Reading a nanobody interface, edit by edit

The target is a DUF3558 domain-containing protein from Actinomyces.

Target sequence: MTSAGCGLIGGSDDPTRAPSTPLADVTICGVFPNQELQETLGFNTYWYDYITGPTSNVETGESGYRYSCDIDSDSSPFGLLNIDYGIRTNLNTGYGLVEFDDIPVEYPDTAREVTFEGVEGEGWAWTDSVDIYVAWRYNDTQVLLARLTYWGPEEGLDEQVEKFHAILEPALAQIPELASATPTHVTVPSPTPEAEDTASSTDD

Starting nanobody, numbered sequentially along the chain: QLQLVESGGGLVQAGGSMRLSCAASGSGDTFLSGWHRQAPGKQRELVAAIFRDMTEYDDSVKGRFTISRDNTKNTVYLQMNSLKVEDTAVYYCARLLRGQFGIYYWGQGTQVTVSS

Here is the predicted structure of the unmutated complex.
């Protein structure tokens, strides 16, 4: 039922409501303890997708490895976490390409330097609209961009940046090794193979 | 793949109202839909976003603009009331899709001009 009838009684009557029970997976996207996502960000993760393996920089032809992760959570004040790690000299923020060194120029009001214990490199955190960003440059060609959607009040934003930093810290140490390991593509829950079974049943 | 087409823009007097539509065709699971705008000589800025049942608005439009969607038409709307000259801009719709690792898809834009 897709009609918006007179059932405006909270989310309990919403037929499109996402499942409230988080996935039982111990590890999300190969690097995030599910319990830490729940405890630190309040995530009820019900879907994720990640991919690792060989890649190349389309502009330079340089070969390397990638890791990308999408996490969808049925929680407030957060909802989405995305990570993209690979070979590049710029970052695709969804609003355009930004050079790593230009982050404080492009986002002068919110950009701040960050560090991660035990991880060689340099980084920035900033905010733009409903997104909290963290960028990490392991070296001249290996760069990571992480994004967390945040719907809460602006007054709590610094605390949320710190929570995001805490979640990322153990993951950033692991990601380069995971990216270069056996190529992997995992979607949980696994995609439904095809919808033709539904069409066949209606023909009867 | 996913294509987004904005419509509904045009010329309106200050204090007036206008509704923008963003129809999507093609496949993809949407995480987030949004409206952005770009005034002459300025950077593109978020105006409103919708994710599940949550909405967010730029402070300059809170109480005047409303984002909504109709999933049966795969369309997202921006109702703009009490328009001001400062709202003059090209308005773009955007979507963030599941499984695309943070890549937004954009429409071509529709001009909104508010005259005094």
């Amino acid at each position: 039922m897709t009609s918006a009838g007179c059932g405006l009684i909270g989310g309990s009557d919403d037929p499109t409501r996402a499942p409230s029970t988080p996935l039982a997976d111990v590890t999300i996207c190969g690097v995030f303890p599910n319990q830490e996502l729940q405890e630190t960000l309040g995530f009820n993760t019900y879907w994720y997708d990640y991919i690792t393996g060989p890649t190349s920089n389309v502009e330079t032809g340089e070969s390397g490895y990638r890791y990308s992760c999408d996490i969808d959570s049925d929680s407030s004040p957060f909802g989405l976490l995305n990570i993209d790690y690979g070979i590049r000299t710029n970052l695709n923020t969804g609003y355009g390409l930004v050079e790593f060194d230009d982050i404080p120029v492009e986002y002068p009001d919110t950009a701040r330097e960050v560090t991660f214990e035990g991880v060689e490199g340099e980084g920035w955190a900033w905010t733009d609209s409903v997104d909290i960003y963290v960028a990490w440059r392991y070296n001249d060609t290996q760069v990571l961009l992480a994004r967390l959607t945040y719907w809460g009040p602006e007054e709590g934003l610094d605390e949320q940046v710190e929570k995001f930093h805490a979640i990322l810290e153990p993951a950033l140490a692991q990601i380069p090794e995971l990216a270069s390991a056996t190529p992997t593509h995992v979607t949980v829950p696994s995609p439904t193979p095809e919808a033709e079974d539904t069409a066949s049943s209606t023909d009867d | 793949q996913l294509q987004l087409v904005e419509s509904g823009g045009g010329l309106v007097q200050a204090g007036g109202s206008m509704r923008l539509s963003c129809a999507a065709s093609g496949s993809g699971d949407t995480f987030l839909s949004g409206w952005h705008r770009q005034a002459p000589g300025k950077q593109r800025e978020l105006v409103a976003a919708i994710f599940r049942d949550m909405t967010e608005y730029d402070d300059s439009v809170k109480g005047r603009f409303t984002i909504s969607r109709d999933n049966t038409k795969n369309t997202v709307y921006l109702q703009m009331n009490s328009l001001k000259v400062e709202d003059t801009a090209v308005y773009y719709c955007a979507r963030l899709l599941r499984g695309q690792f943070g890549i937004y898809y954009w429409g071509q834009g529709t001009q909104v001009t508010v005259s005094s």

Every structure and binding outcome here comes from computer models, with nothing measured at the bench.

Would you expect Y104R to loosen the nanobody's hold on the target? Yes, the predicted hold loosens. In the binder's CDR3 loop, Y104 rests against target G94. Arginine instead forms a salt bridge with target D131, but it also sits near the target's positive R147, and the binder shifts. Repulsion and the loss of the ring may outweigh the new bridge. The starting design remains the reference, meaning the best design so far.

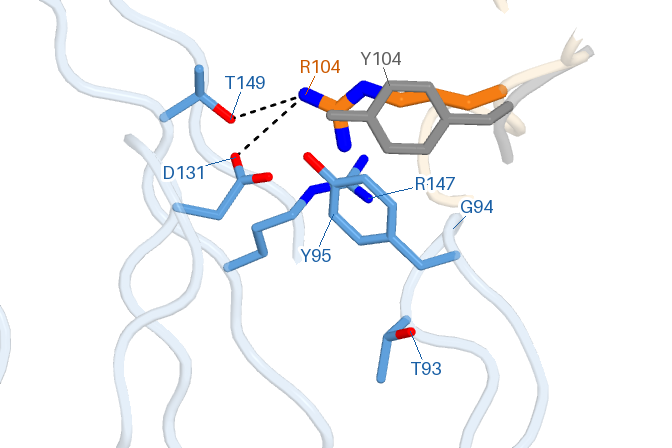
Y104R beside target G94, D131 and R147, with the old side chain gray, the new one orange and target residues blue. These views use one predicted model apiece and draw its polar contacts as dashes; a bond that most other predictions lack is treated as absent in the text.

Would dropping R52V from the panel mean missing a better binder? No, predicted binding declines. R52, in CDR2, makes a salt bridge with target D72 and a hydrogen bond to target Y46. Valine is short and nonpolar, and in the shifted pose it only grazes target R17 and Y46. Losing those polar links is the likely cost.

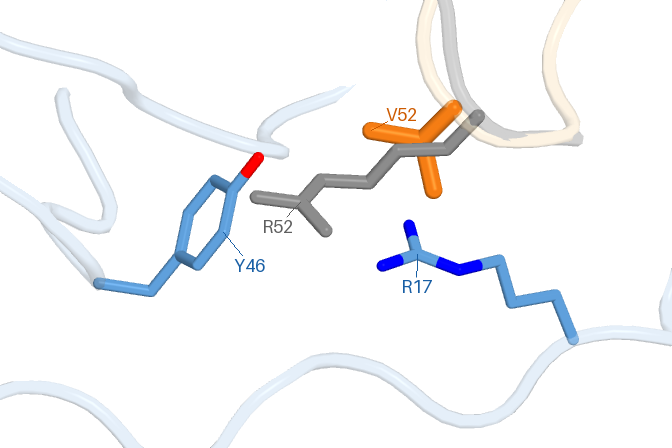
R52V near target R17 and Y46, with the old binder laid onto the new pose.

Does R98W together with G102N improve binding, or is the pair a liability? It is predicted to be a serious liability. In CDR3, R98 lies against target W47 and pairs with target D72, while G102 makes only faint contact. The mutant cannot be placed on the target with confidence. Lost charge, added bulk or reduced backbone freedom could each contribute, and the two edits cannot be judged separately.

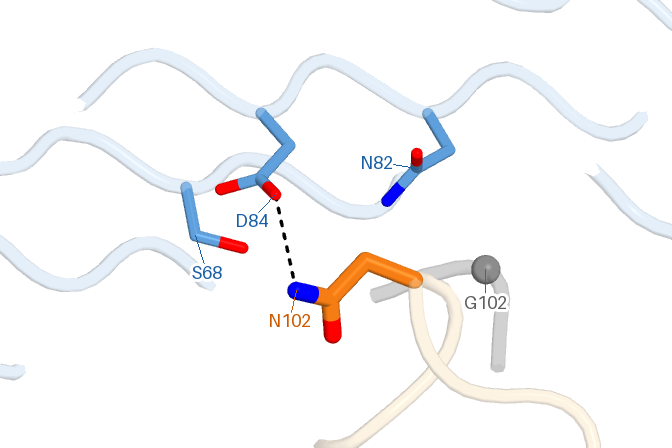
G102N with target S68, N82 and D84.

If we make Y104D, do we lose affinity? Yes, predicted affinity falls sharply. There is no reliable pose from which to read new contacts. Plausibly, a small, charged aspartate is a poor substitute for a broad ring lying against target G94.

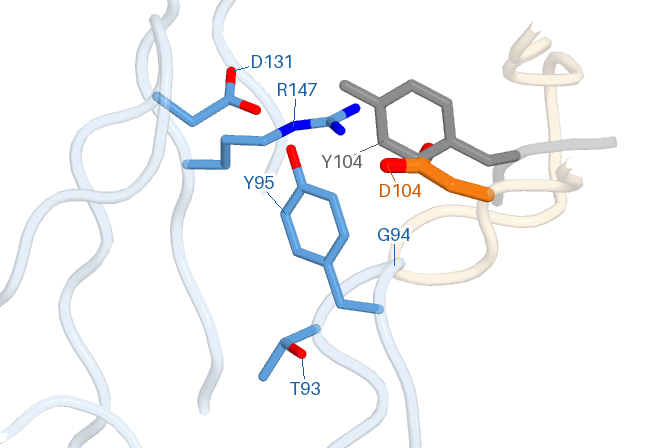
Y104D with target G94, Y95, D131 and R147.

I need a binder at least as good as the reference. Does the F51L mutant clear that bar? Yes, it is predicted to surpass it. The CDR2 phenylalanine touches target L80, whereas leucine meets target F78, and binder Y104 gains contact with target Y95. A smaller side chain that is still hydrophobic may settle more easily into this patch. F51L is carried forward in the new reference.

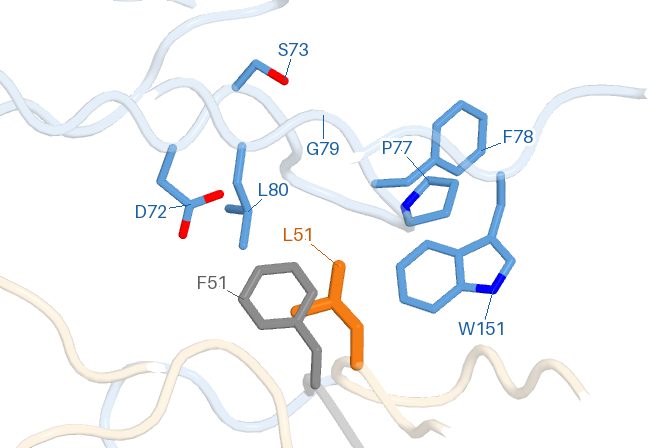
F51L among target F78, L80 and W151.

Would you expect Y104V to weaken the grip? Yes, it weakens in the model. Valine still meets target G94 and Y95, but it cannot make the hydrogen bond that tyrosine offers target D131 in this reference. Binder W106 also loses its hydrogen bond to the backbone of target G94. Hydrophobic contact alone seems insufficient here.

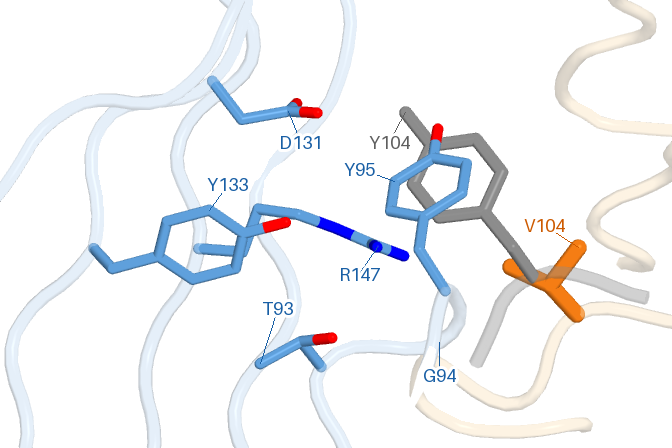
Y104V with target G94, Y95 and D131.

Suppose we leave E56K off the panel. Would we miss a better binder? Yes, keep it, since it is predicted to bind better. In CDR2, E56 leans on target W151. Lysine preserves that contact and reaches target S129, donating a hydrogen bond to its backbone, which a charged glutamate side chain cannot do. That may explain the gain, though other contacts change too: binder R52 trades its hydrogen bond to target Y46 for one to the backbone of target F78. The reference now carries F51L and E56K.

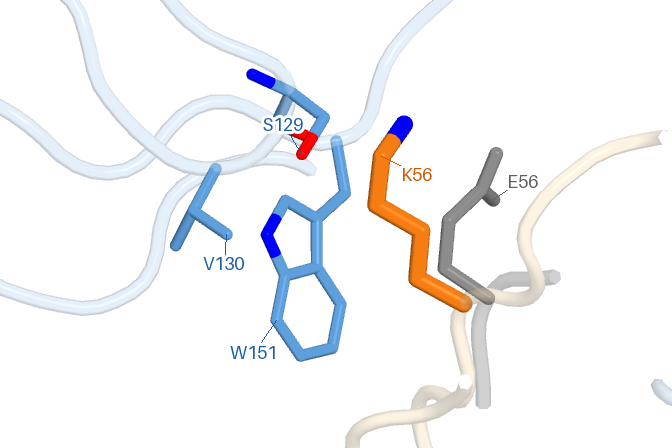
E56K beside target S129, V130 and W151.

Does Y104Q help binding or hurt it? The prediction is that it hurts. Glutamine stays against target G94 and even adds a hydrogen bond to its backbone, while binder R52 loses its bond to target F78. As with the earlier replacements, the inference is that tyrosine's flat ring suits this loop better.

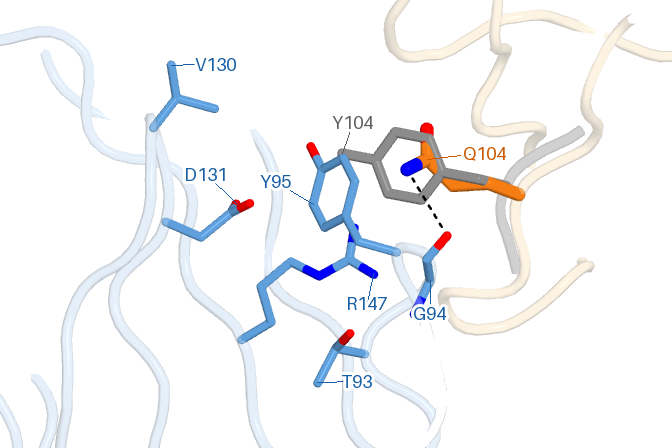
Y104Q with target T93, G94 and Y95.

Do we give up affinity by making D53F? Yes, computed affinity falls. D53, in CDR2, has no stable partner on the target. Phenylalanine finds target R17, but the binder moves, its R52 loses the bond to target F78, and its K56 no longer nestles against target S129. The new contact appears to come at the expense of established ones.

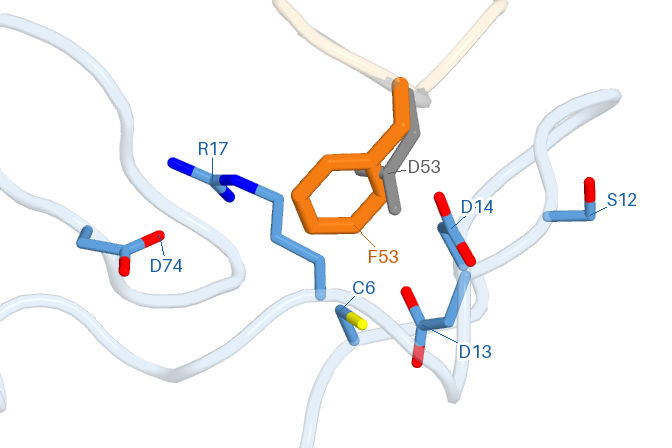
D53F near target R17 and D74, with the old binder laid onto the new pose.

Is a mutant with both F31K and G99N at least as good as the reference? No, its predicted binding falls short. In CDR1, lysine keeps the phenylalanine's contacts with target D72 and L80 and adds a salt bridge to D72. In CDR3, asparagine retains the backbone bond to target D70 and touches target W47. But the pose shifts, and binder R52 loses its own bridge to D72. The lysine may compete for that charge, although neither edit is tested alone.

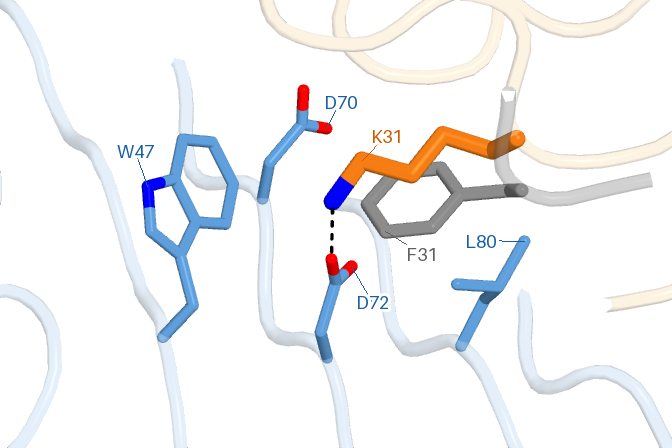
F31K with target W47, D70, D72 and L80.

Would you expect T55R to loosen the hold? No, the modelled hold is about the same. Threonine and arginine both merely brush target W151, so this CDR2 position seems to contribute little. The reference keeps T55.

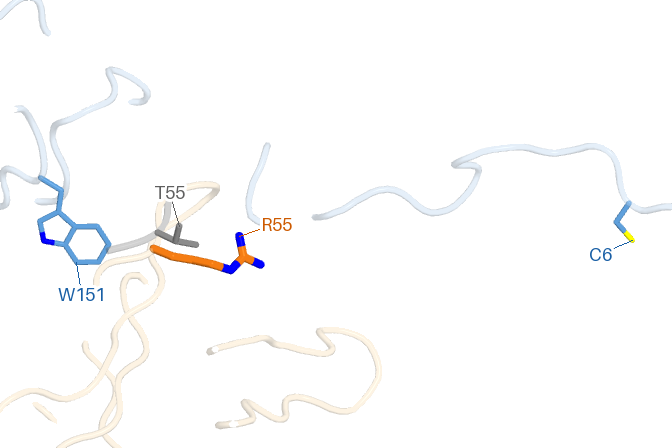
T55R near target C6 and W151.

Would skipping L96E cost us a better binder? No, drop it, because predicted binding declines steeply. L96, in CDR3, makes a hydrophobic contact with target L80. Glutamate exchanges that for a salt bridge with target R147, the pose shifts, and binder F101 loses contact with target D49, Y50 and I51. The bridge apparently cannot repay the cost of putting a charge in a greasy spot.

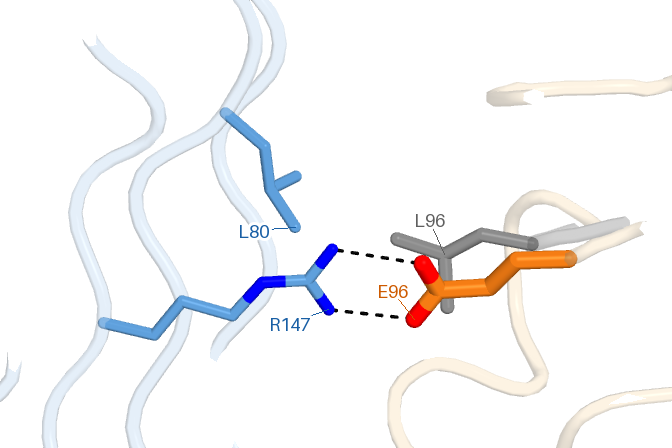
L96E with target L80 and R147.

Is R98Y combined with Y104L an improvement or a liability? It is a major liability in the prediction. Tyrosine at 98 still meets target W47, but offers target D72 a hydrogen bond in place of a salt bridge. Leucine at 104 touches target G94 and Y95. The binder shifts, and its R52 loses links to target D74 and F78. Either the missing charge or the missing ring at 104 could be responsible, or both.

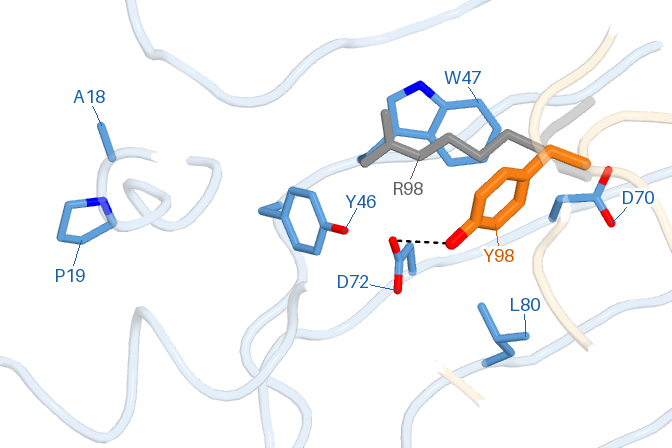
R98Y with target W47, D72 and L80.

If we make F101L, does affinity suffer? Yes, predicted affinity drops a long way. In CDR3, F101 spreads across the target's strands at D49 to I51 and S68 to D70. Leucine keeps only the contact with S68 and the backbone bond to D70, losing the backbone bond to target N82 as the pose shifts. It seems to surrender the ring's coverage with nothing gained in return.

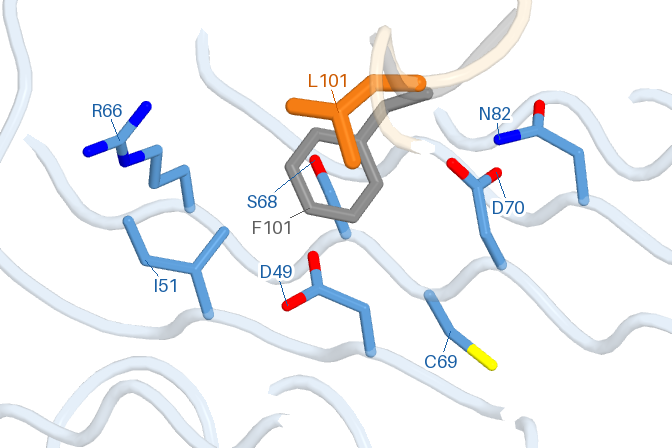
F101L with target D49, I51, S68, D70 and N82.

I still need a binder that at least matches the reference. Does F101G with I103V clear that bar? Yes, and it is predicted to surpass it. Glycine only skims the surface that the ring covered, and binder position 103 hardly reaches target N92 before or after. The binder, however, settles differently: its Q100 and G102 gain backbone hydrogen bonds to target D49 and D70 respectively, and its R98 meets target L80. Glycine's flexibility may allow a fit that leucine does not, but its effect cannot be separated from that of I103V. Both edits are kept.

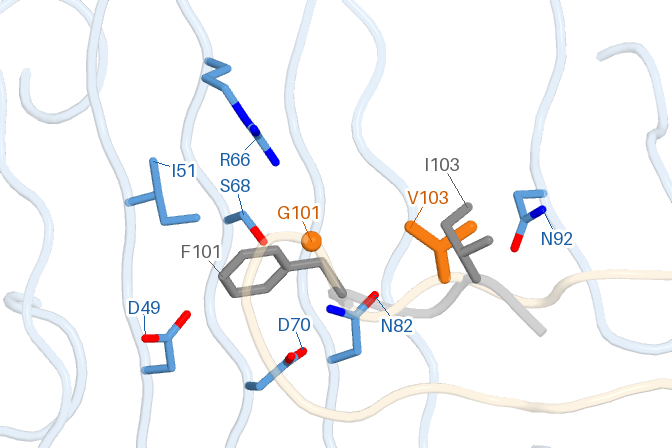
F101G and I103V with target D49, I51, S68, D70 and N92.

The best design of the series combines F51L, E56K, F101G and I103V. It is predicted to bind far better than the start, and its interface is modelled with confidence.

Final sequence: QLQLVESGGGLVQAGGSMRLSCAASGSGDTFLSGWHRQAPGKQRELVAAILRDMTKYDDSVKGRFTISRDNTKNTVYLQMNSLKVEDTAVYYCARLLRGQGGVYYWGQGTQVTVSS

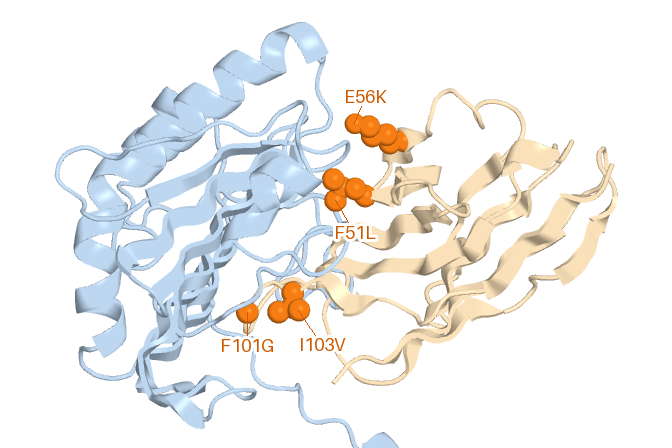
The whole final complex, with the target pale blue, the binder pale orange and side chains that differ from the start as orange spheres.

So what does this target want? The predictions favor arginines at binder positions 52 and 98, both paired with target D72, and hydrophobic F31 and L96 against target L80. Around target W151 they favor a nonpolar cluster of binder L32, A49, L51 and M54, with K56 reaching the backbone of target S129. At the target loop around G94 and Y95, tyrosine at binder position 104 beats every single replacement tried, and framework residues H36, L46 and W106 add contacts. Along target D49 and D70, they favor a glycine-rich CDR3 that bonds through its backbone, with G101 accompanied by V103.

The predictions argue against a negative charge at binder position 96, valine at 52, phenylalanine at 53 and leucine at 101. Aromatic replacements for R98 and lysine at 31 also look risky, though they appear only in double mutants. Above all, judge a new salt bridge or hydrogen bond by what it displaces, because several mutants gain one and are still predicted to bind worse.